# Substitutions in a minibinder against a Rhipicephalus putative ML domain protein

An arginine stands out in this site, at the end of a strand and flanked by leucines. It belongs to the target, a putative ML domain protein from Rhipicephalus ticks. The binder is a helical miniprotein of 89 residues.

Target sequence: MNVDALAVFILVATLSAATAQIRNISFKNCGGTVKSVLIEPCSSEPCSIKRGDTARISMAFTSDQHSRTLRVGISAVLEDDLELRLPTTDTDGCRRRGIQCPIQQGADYTFKYDLEVKPIYPRLNTTAKLKLTGEKGTAACVLFPVRLV

Starting binder sequence: LYEELKKHMKKYFKENKIDETEQDGLLIMLYMLFGDEDNELSEEEDKRFDNFFKKYMKENPEKTFEEFIKESMKKFKKVLYKVIFKYLL

Predicted starting complex, target first:
Amino acid sequence: MNVDALAVFILVATLSAATAQIRNISFKNCGGTVKSVLIEPCSSEPCSIKRGDTARISMAFTSDQHSRTLRVGISAVLEDDLELRLPTTDTDGCRRRGIQCPIQQGADYTFKYDLEVKPIYPRLNTTAKLKLTGEKGTAACVLFPVRLV
Amino acid sequence: LYEELKKHMKKYFKENKIDETEQDGLLIMLYMLFGDEDNELSEEEDKRFDNFFKKYMKENPEKTFEEFIKESMKKFKKVLYKVIFKYLL
């Protein structure tokens, strides 16, 4: 393998490896017992998520309730405490989210949410609020800054 | 409350012949401000929402989301007060 072919191979390999990073992010708790929030891709905080990409969110929490249902809410919290609910076509946290309902008091769960950031969305620097709600109220709630780029 | 306001806003749109683009902007604001976990968008509503934003961003490439919200809030407040006064009092 000559030097030029090796250099091209290394460049291609580095480009292939550089695109995805999972980050355990800092968050503010707004309800429940949340152990961690992981976001992919996120190379630094605030996570910058490119319009047209999917952000993969994993939230580990300990349930404080028994609940047959779990509903998902995601909002942008703007200045002046203006909370704007993001458009959502499926709020069922018990289907395809890594959660098997009913959830049990004292049990640990990892909630998974794939947020598709459509290319038509505006650029946005804001605080995201992710909330899970069971039959007895908030099961988990986190706030974290994000950038849509 | 979202579903009740939505019903009355649609009645207001019909009675006042509000154009569809303005209707979509007002319904988007209603959802963002009054929606909760029990209020899912239908696939049709989600498509109309997306189409509204696509058109808005194409026509206003320099506008930020905050500027969109600020402008939309002015229009929404006017209509909301009329809807509440006429249909809910």

All structures here, and all verdicts on whether binding rises, falls or holds, come from computation rather than measurement. Each design makes one substitution in the parent, meaning the best binder up to that point.

## Design 1: I69->M

Q: What does I69->M, in the binder's fourth helix, do to predicted affinity?

A: Predicted affinity decreases sharply. The parent's isoleucine rests against target L84, whereas the variant cannot be placed reliably on the target. Both side chains are hydrophobic, so the position probably needs the compact, branched shape of isoleucine, which a flexible methionine lacks.

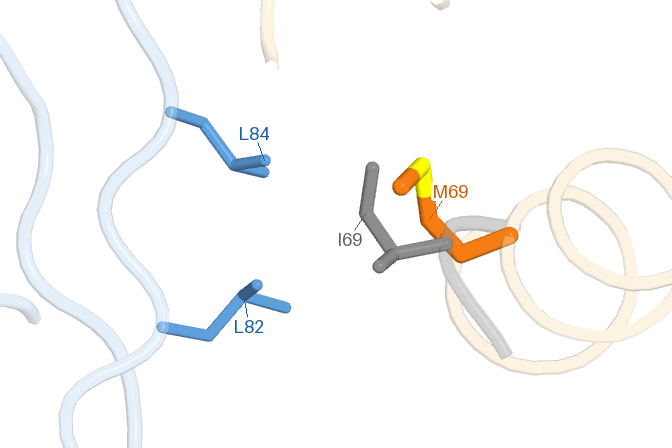
Close-up of I69->M, with the old side chain in gray, the new one in orange and target L82 and L84 in blue. Throughout, dashed lines are the polar contacts of just the one model drawn; the text goes by what most predictions agree on, which may be fewer bonds.

## Design 2: M57->I

Q: How does M57->I, in the third helix, compare with the parent?

A: It outperforms the parent in silico and is carried forward. Methionine lies against target P122, while isoleucine meets target I120 instead. Binder F53 also reaches I120, and binder E37 gains contact with target V72. The benefit may come from snugger hydrophobic packing around I120.

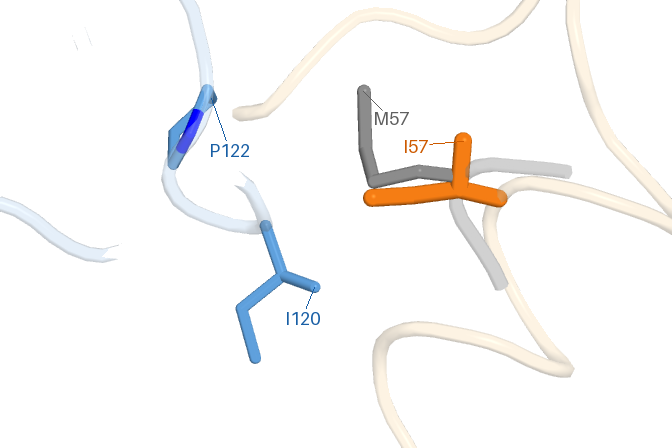
M57->I beside target I120 and P122.

## Design 3: E37->K

Q: E37->K reverses a charge in the loop between the binder's second and third helices. What follows?

A: Predicted binding is greatly reduced. The glutamate lies along target R71, V72 and G73, forms a salt bridge with K131 and hydrogen-bonds to T133, while its backbone bonds to target T91. With lysine, no dependable model of the complex emerges. A positive side chain is probably repelled by the target's nearby arginine and lysine.

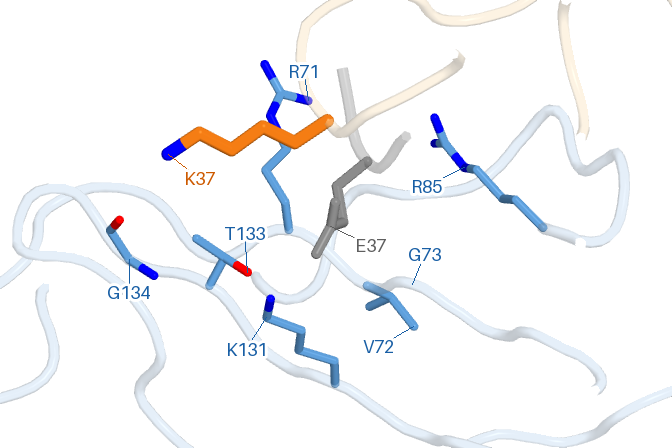
E37->K among target residues including R71, R85, K131 and T133.

## Design 4: F65->M

Q: What happens when F65->M replaces an aromatic ring in the fourth helix with a flexible chain?

A: The design underperforms in silico by a wide margin. Phenylalanine spans a hydrophobic patch made of target L78, L84, P122 and L124, of which methionine touches only P122. The broad ring seems to cover a surface that a thin chain cannot.

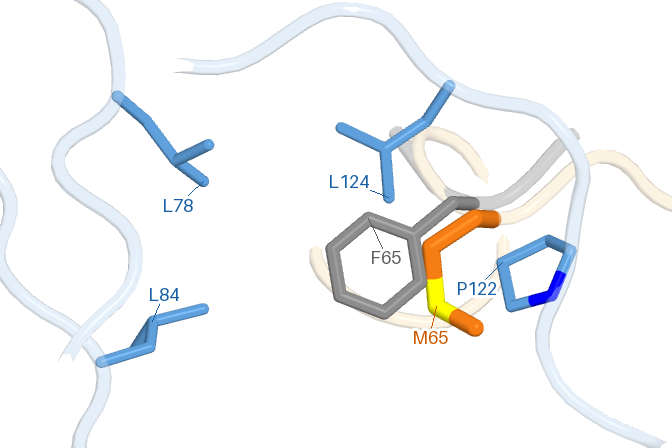
F65->M with target L78, L84, P122 and L124.

## Design 5: M32->Y

Q: How does the binder fare with M32->Y in its second helix?

A: Predicted affinity decreases. Like methionine, tyrosine contacts target L84 and makes a backbone-to-backbone hydrogen bond with target R85. It also reaches target P87, but the backbone of binder N39 loses its hydrogen bond to R85. The bulkier ring may disturb the fit of the neighboring loop, so an added contact need not be a gain.

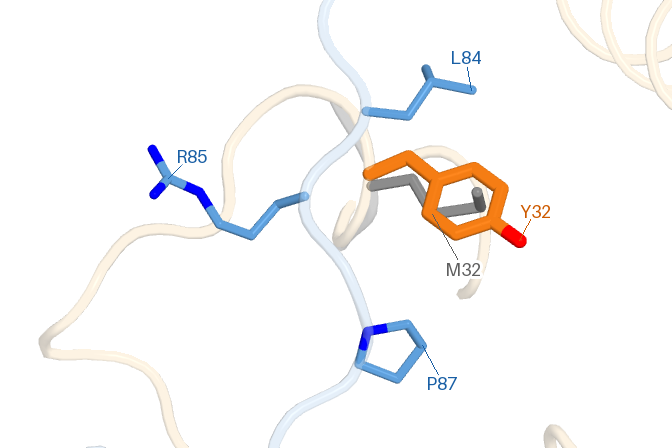
M32->Y next to target L84, R85 and P87.

## Design 6: D46->G

Q: What is the effect of D46->G in the third helix?

A: Predicted binding is severely reduced. Aspartate sits against target T89 and forms a salt bridge with target K118, while the glycine variant has no trustworthy bound arrangement. Glycine removes the charge and also tends to destabilize helices. Either effect could contribute, and this design does not separate them.

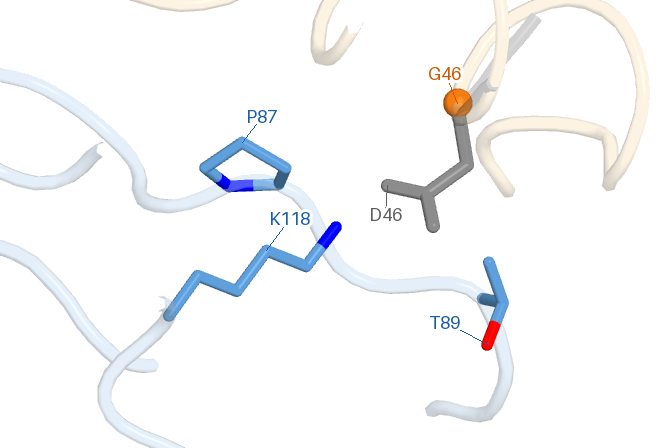
D46->G, with the variant overlaid on the parent's pose, near target P87, T89 and K118.

## Design 7: L41->T

Q: L41->T puts a smaller, polar residue in the binder's loop. How does predicted binding respond?

A: It is essentially unchanged, and the parent keeps its leucine. Threonine preserves the contact with target P87 and the backbone pairing with target T88, and adds a hydrogen bond to the T88 backbone. Binder Y31 gains contact with target L86, but binder E37 leaves target V72 and G73, and binder N39 loses its backbone bond to target R85. The gains and losses plausibly cancel.

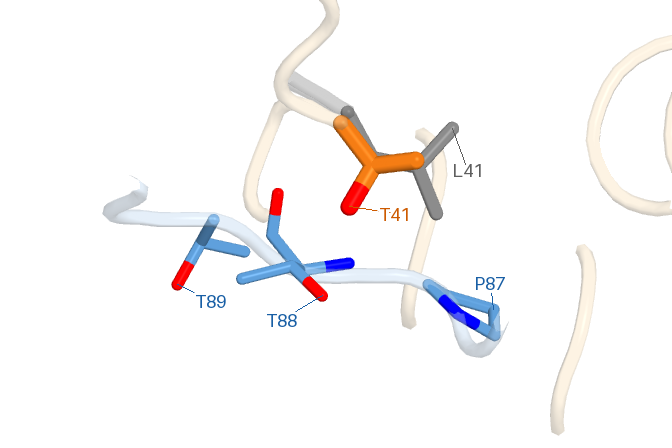
L41->T alongside target P87, T88 and T89.

## Design 8: F65->H

Q: What comes of exchanging one ring for another with F65->H?

A: Predicted affinity decreases steeply. Where phenylalanine covers target L78, L84, P122 and L124, histidine leaves the binder's placement uncertain. Its ring is smaller and carries polar nitrogens, for which these target side chains offer no hydrogen-bond partners. Aromatic character alone appears insufficient.

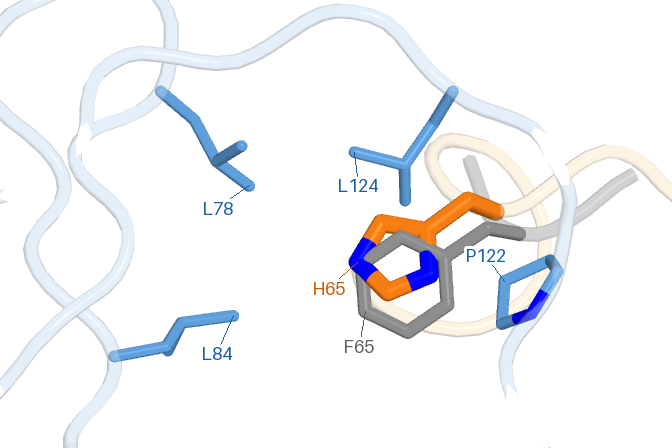
F65->H facing target L78, L84, P122 and L124.

## Design 9: E40->K

Q: How does the charge reversal E40->K, in the binder's loop, turn out?

A: It underperforms badly in silico. The glutamate lies along target T89, D90 and T91 and hydrogen-bonds to the side chain and backbone of T91. Its charge sits close to that of D90, so lysine might seem a natural fit, yet the variant yields no reliable complex. Lysine's length, or its charge in a loop that also faces target R71 and R85, may be responsible.

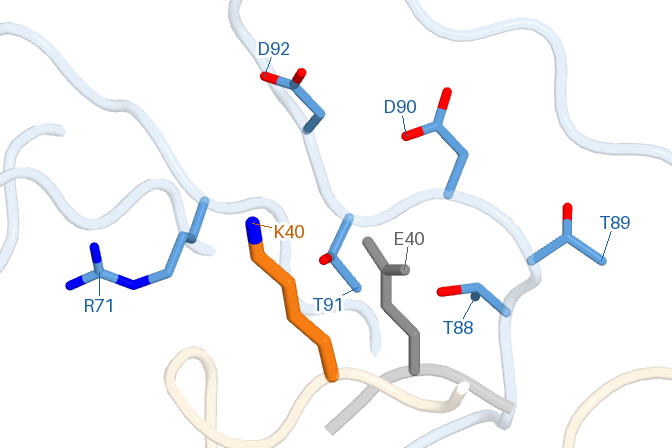
E40->K with target R71 and the stretch from T88 to D92.

## Design 10: E40->P

Q: What does E40->P do at the same position?

A: Predicted affinity increases, and this design becomes the parent. Proline retains only the contact with target T89, giving up both the hydrogen bonds to T91 and the like-charge pairing with D90. Target R85 trades its hydrogen bonds with binder Y31 and D36 for one to the G35 backbone and a salt bridge with E37. Binder E43 meets target T89, and binder Y31 loses its bond to the target T88 backbone.

Proline restricts the backbone, so it may hold the loop in a useful shape while removing a repulsion. Given the lysine result, simply losing the negative charge is not enough.

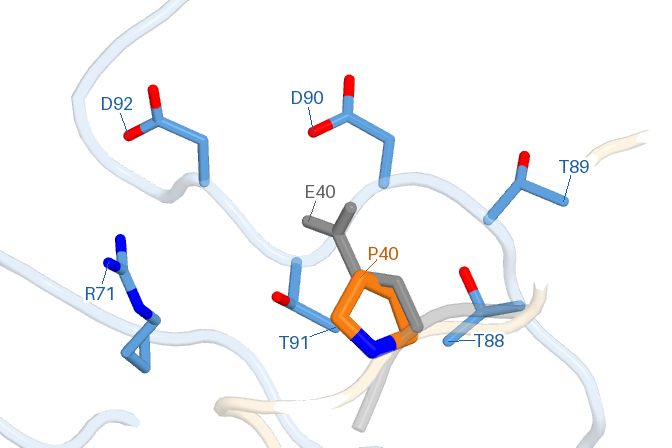
E40->P near target residues including R71, T89, D90 and T91.

## Design 11: F65->L

Q: Where does F65->L, with a branched aliphatic side chain, stand against the parent?

A: Predicted binding is reduced. In this parent, phenylalanine touches target L84, P122 and L124, and leucine keeps P122 and L124 but misses L84. Binder E66 also comes close to the like charge of target E79. Leucine has suitable chemistry but is probably too small to bridge the patch.

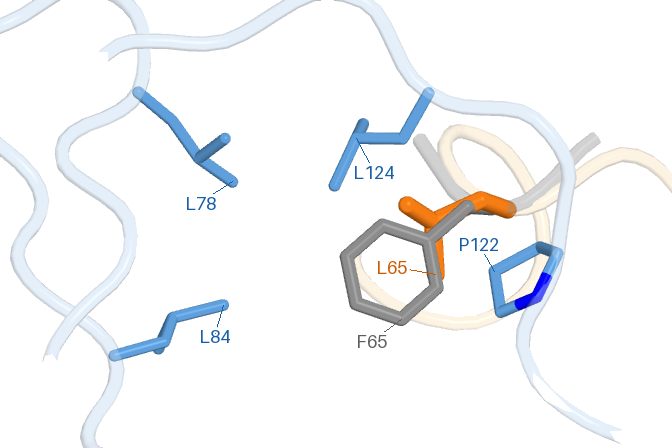
F65->L shown with target L78, L84, P122 and L124.

## Design 12: M32->D

Q: M32->D brings an acid into the second helix. What is the result?

A: There is a large decrease in predicted affinity. Methionine leans on target L84 while its backbone pairs with target R85, and with aspartate the modelling settles on no convincing complex. A short, charged group is costly to strip of water beside a leucine, which likely explains the loss.

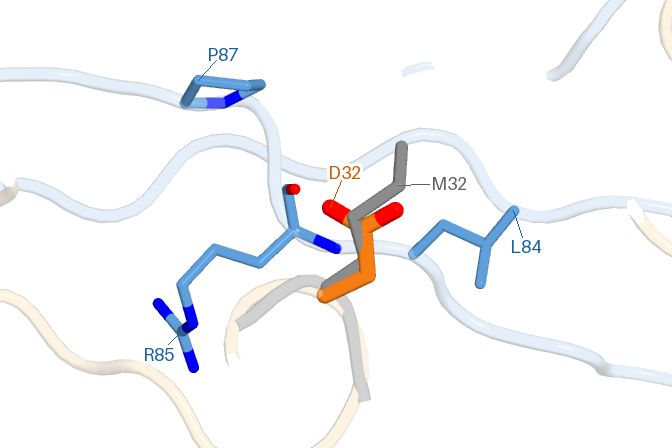
M32->D, with the variant superimposed on the parent's pose, beside target L84, R85 and P87.

## Design 13: K54->A

Q: What happens when K54->A shortens a side chain in the third helix?

A: Predicted binding is improved, and the substitution is kept. Lysine and alanine alike only graze target I120. Elsewhere, binder Y31 gains contact with target L86 and a hydrogen bond to the target T88 backbone, while binder I57 parts from I120. The contacts at position 54 do not explain the gain, though alanine's preference for helices may help.

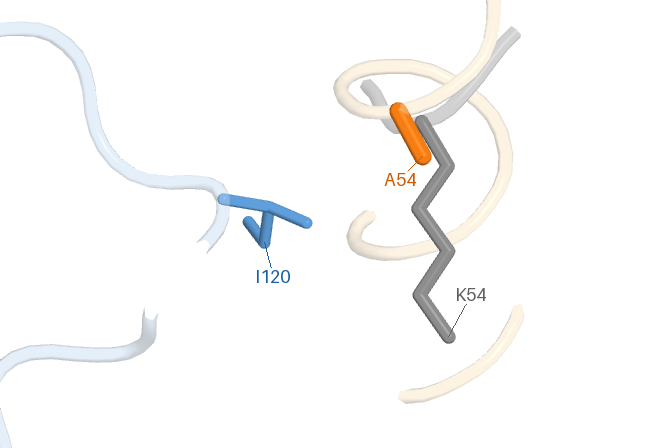
K54->A beside target I120.

## Design 14: D50->L

Q: How does D50->L, which trades charge for hydrophobicity in the third helix, perform?

A: It underperforms the parent in silico. Leucine touches target K118 and I120 as aspartate does, but cannot form the salt bridge with K118. Binder D46 loses its own bridge to that lysine, and binder Y31 loses its packing and hydrogen bond with target L86. Charge pairing appears to matter more here than added hydrophobic surface.

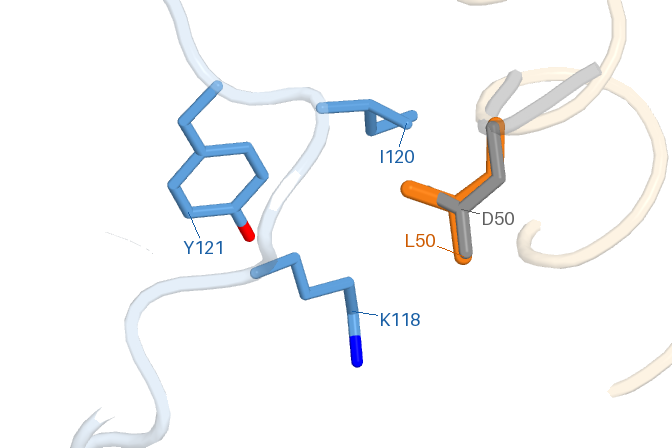
D50->L with target K118, I120 and Y121.

## Design 15: Y31->L

Q: What does Y31->L, in the second helix, mean for predicted affinity?

A: It decreases greatly. Tyrosine lies along target R85, L86 and P87 and hydrogen-bonds to the backbones of L86 and T88 and to the T88 side chain. Leucine keeps only the P87 contact, and binder E43 separates from target T89. New contacts from binder M32, E37 and L41 do not compensate. This stretch of the target seems to call for both a flat ring and a hydroxyl.

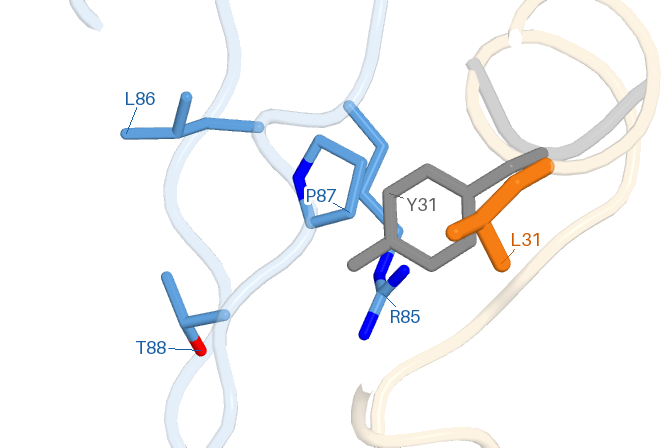
Y31->L against target R85, L86, P87 and T88.

## Design 16: L41->F

Q: L41->F enlarges a side chain in the binder's loop. How does the design compare?

A: Predicted binding is strongly reduced. Position 41 still touches target P87 and pairs with the target T88 backbone, and binder F49 now reaches P87 as well. However, binder Y31 loses its hydrogen bonds to target L86 and T88. Since the smaller threonine is tolerated, a reasonable inference is that the ring crowds the tyrosine out of position.

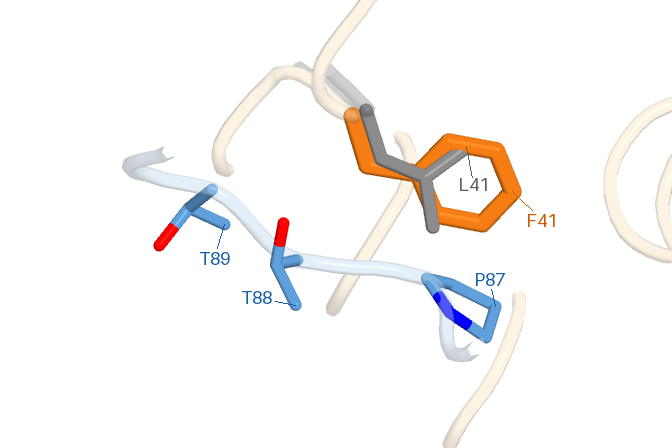
L41->F next to target P87, T88 and T89.

## Design 17: F65->M

Q: How does F65->M behave now that the parent also carries E40->P/K54->A?

A: It underperforms in silico, though by less than in design 4. Methionine holds on to target P122 and L124 but loses L78 and L84. Binder Y31 also gives up its packing with target L86 and its bond to the target T88 side chain. Incomplete coverage of the hydrophobic patch is again the likely cause.

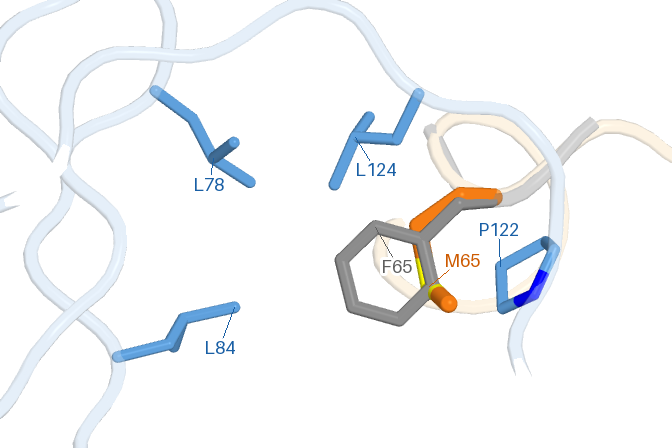
F65->M amid target L78, L84, P122 and L124.

## Design 18: E37->D

Q: What is the effect of E37->D, which shortens an acidic side chain in the loop?

A: Predicted affinity stays about level, and the parent is retained. Aspartate reproduces what glutamate does in this parent: it rests on target R71, forms a salt bridge with R85 and bonds through its backbone to T91. Together with design 3, this suggests that charge matters more than length at this position.

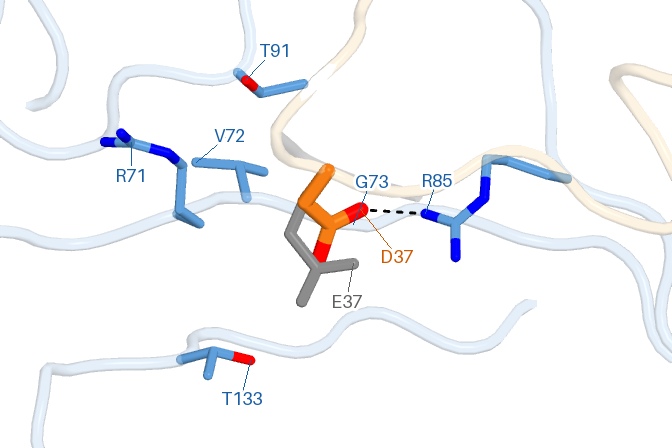
E37->D with target residues including R71, R85, T91 and T133.

## The best design and what the target wants

The best binder overall is design 13, which carries E40->P/K54->A/M57->I and far outperforms the starting binder in silico. Its interface is predicted with confidence.

Final binder sequence: LYEELKKHMKKYFKENKIDETEQDGLLIMLYMLFGDEDNPLSEEEDKRFDNFFAKYIKENPEKTFEEFIKESMKKFKKVLYKVIFKYLL

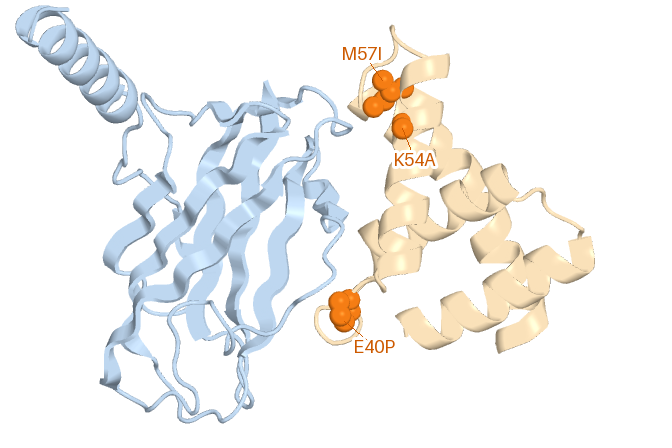
The whole final complex, with the target in pale blue, the binder in pale orange and the side chains that differ from the start as orange spheres.

The predictions favor a closely fitted hydrophobic group around target L84, supplied by binder M32, L33, F65 and I69. Phenylalanine at 65, which also reaches target L78, P122 and L124, does better than methionine, leucine or histidine. Methionine is preferred to tyrosine or aspartate at 32, and isoleucine to methionine at 69.

Along target R85 to T91, they favor backbone pairing from binder positions 32 and 41, with a tyrosine at 31 that both packs and hydrogen-bonds. Position 41 accepts leucine or threonine, and proline is the best residue tried at 40. The target's basic residues are best met by acids: glutamate or aspartate at binder 37 for R85, and aspartates at 46 and 50 for K118. Binder D38 pairs with target R71, although neither it nor L33 is varied here. At the margin, binder A54 and I57 are favored despite making little or no contact in the final model.

The changes to avoid, by these predictions, are lysine at binder 37 or 40, loss of the acids facing target K118, a bulky ring at 32 or 41, a charge at 32, and smaller side chains in place of Y31 or F65.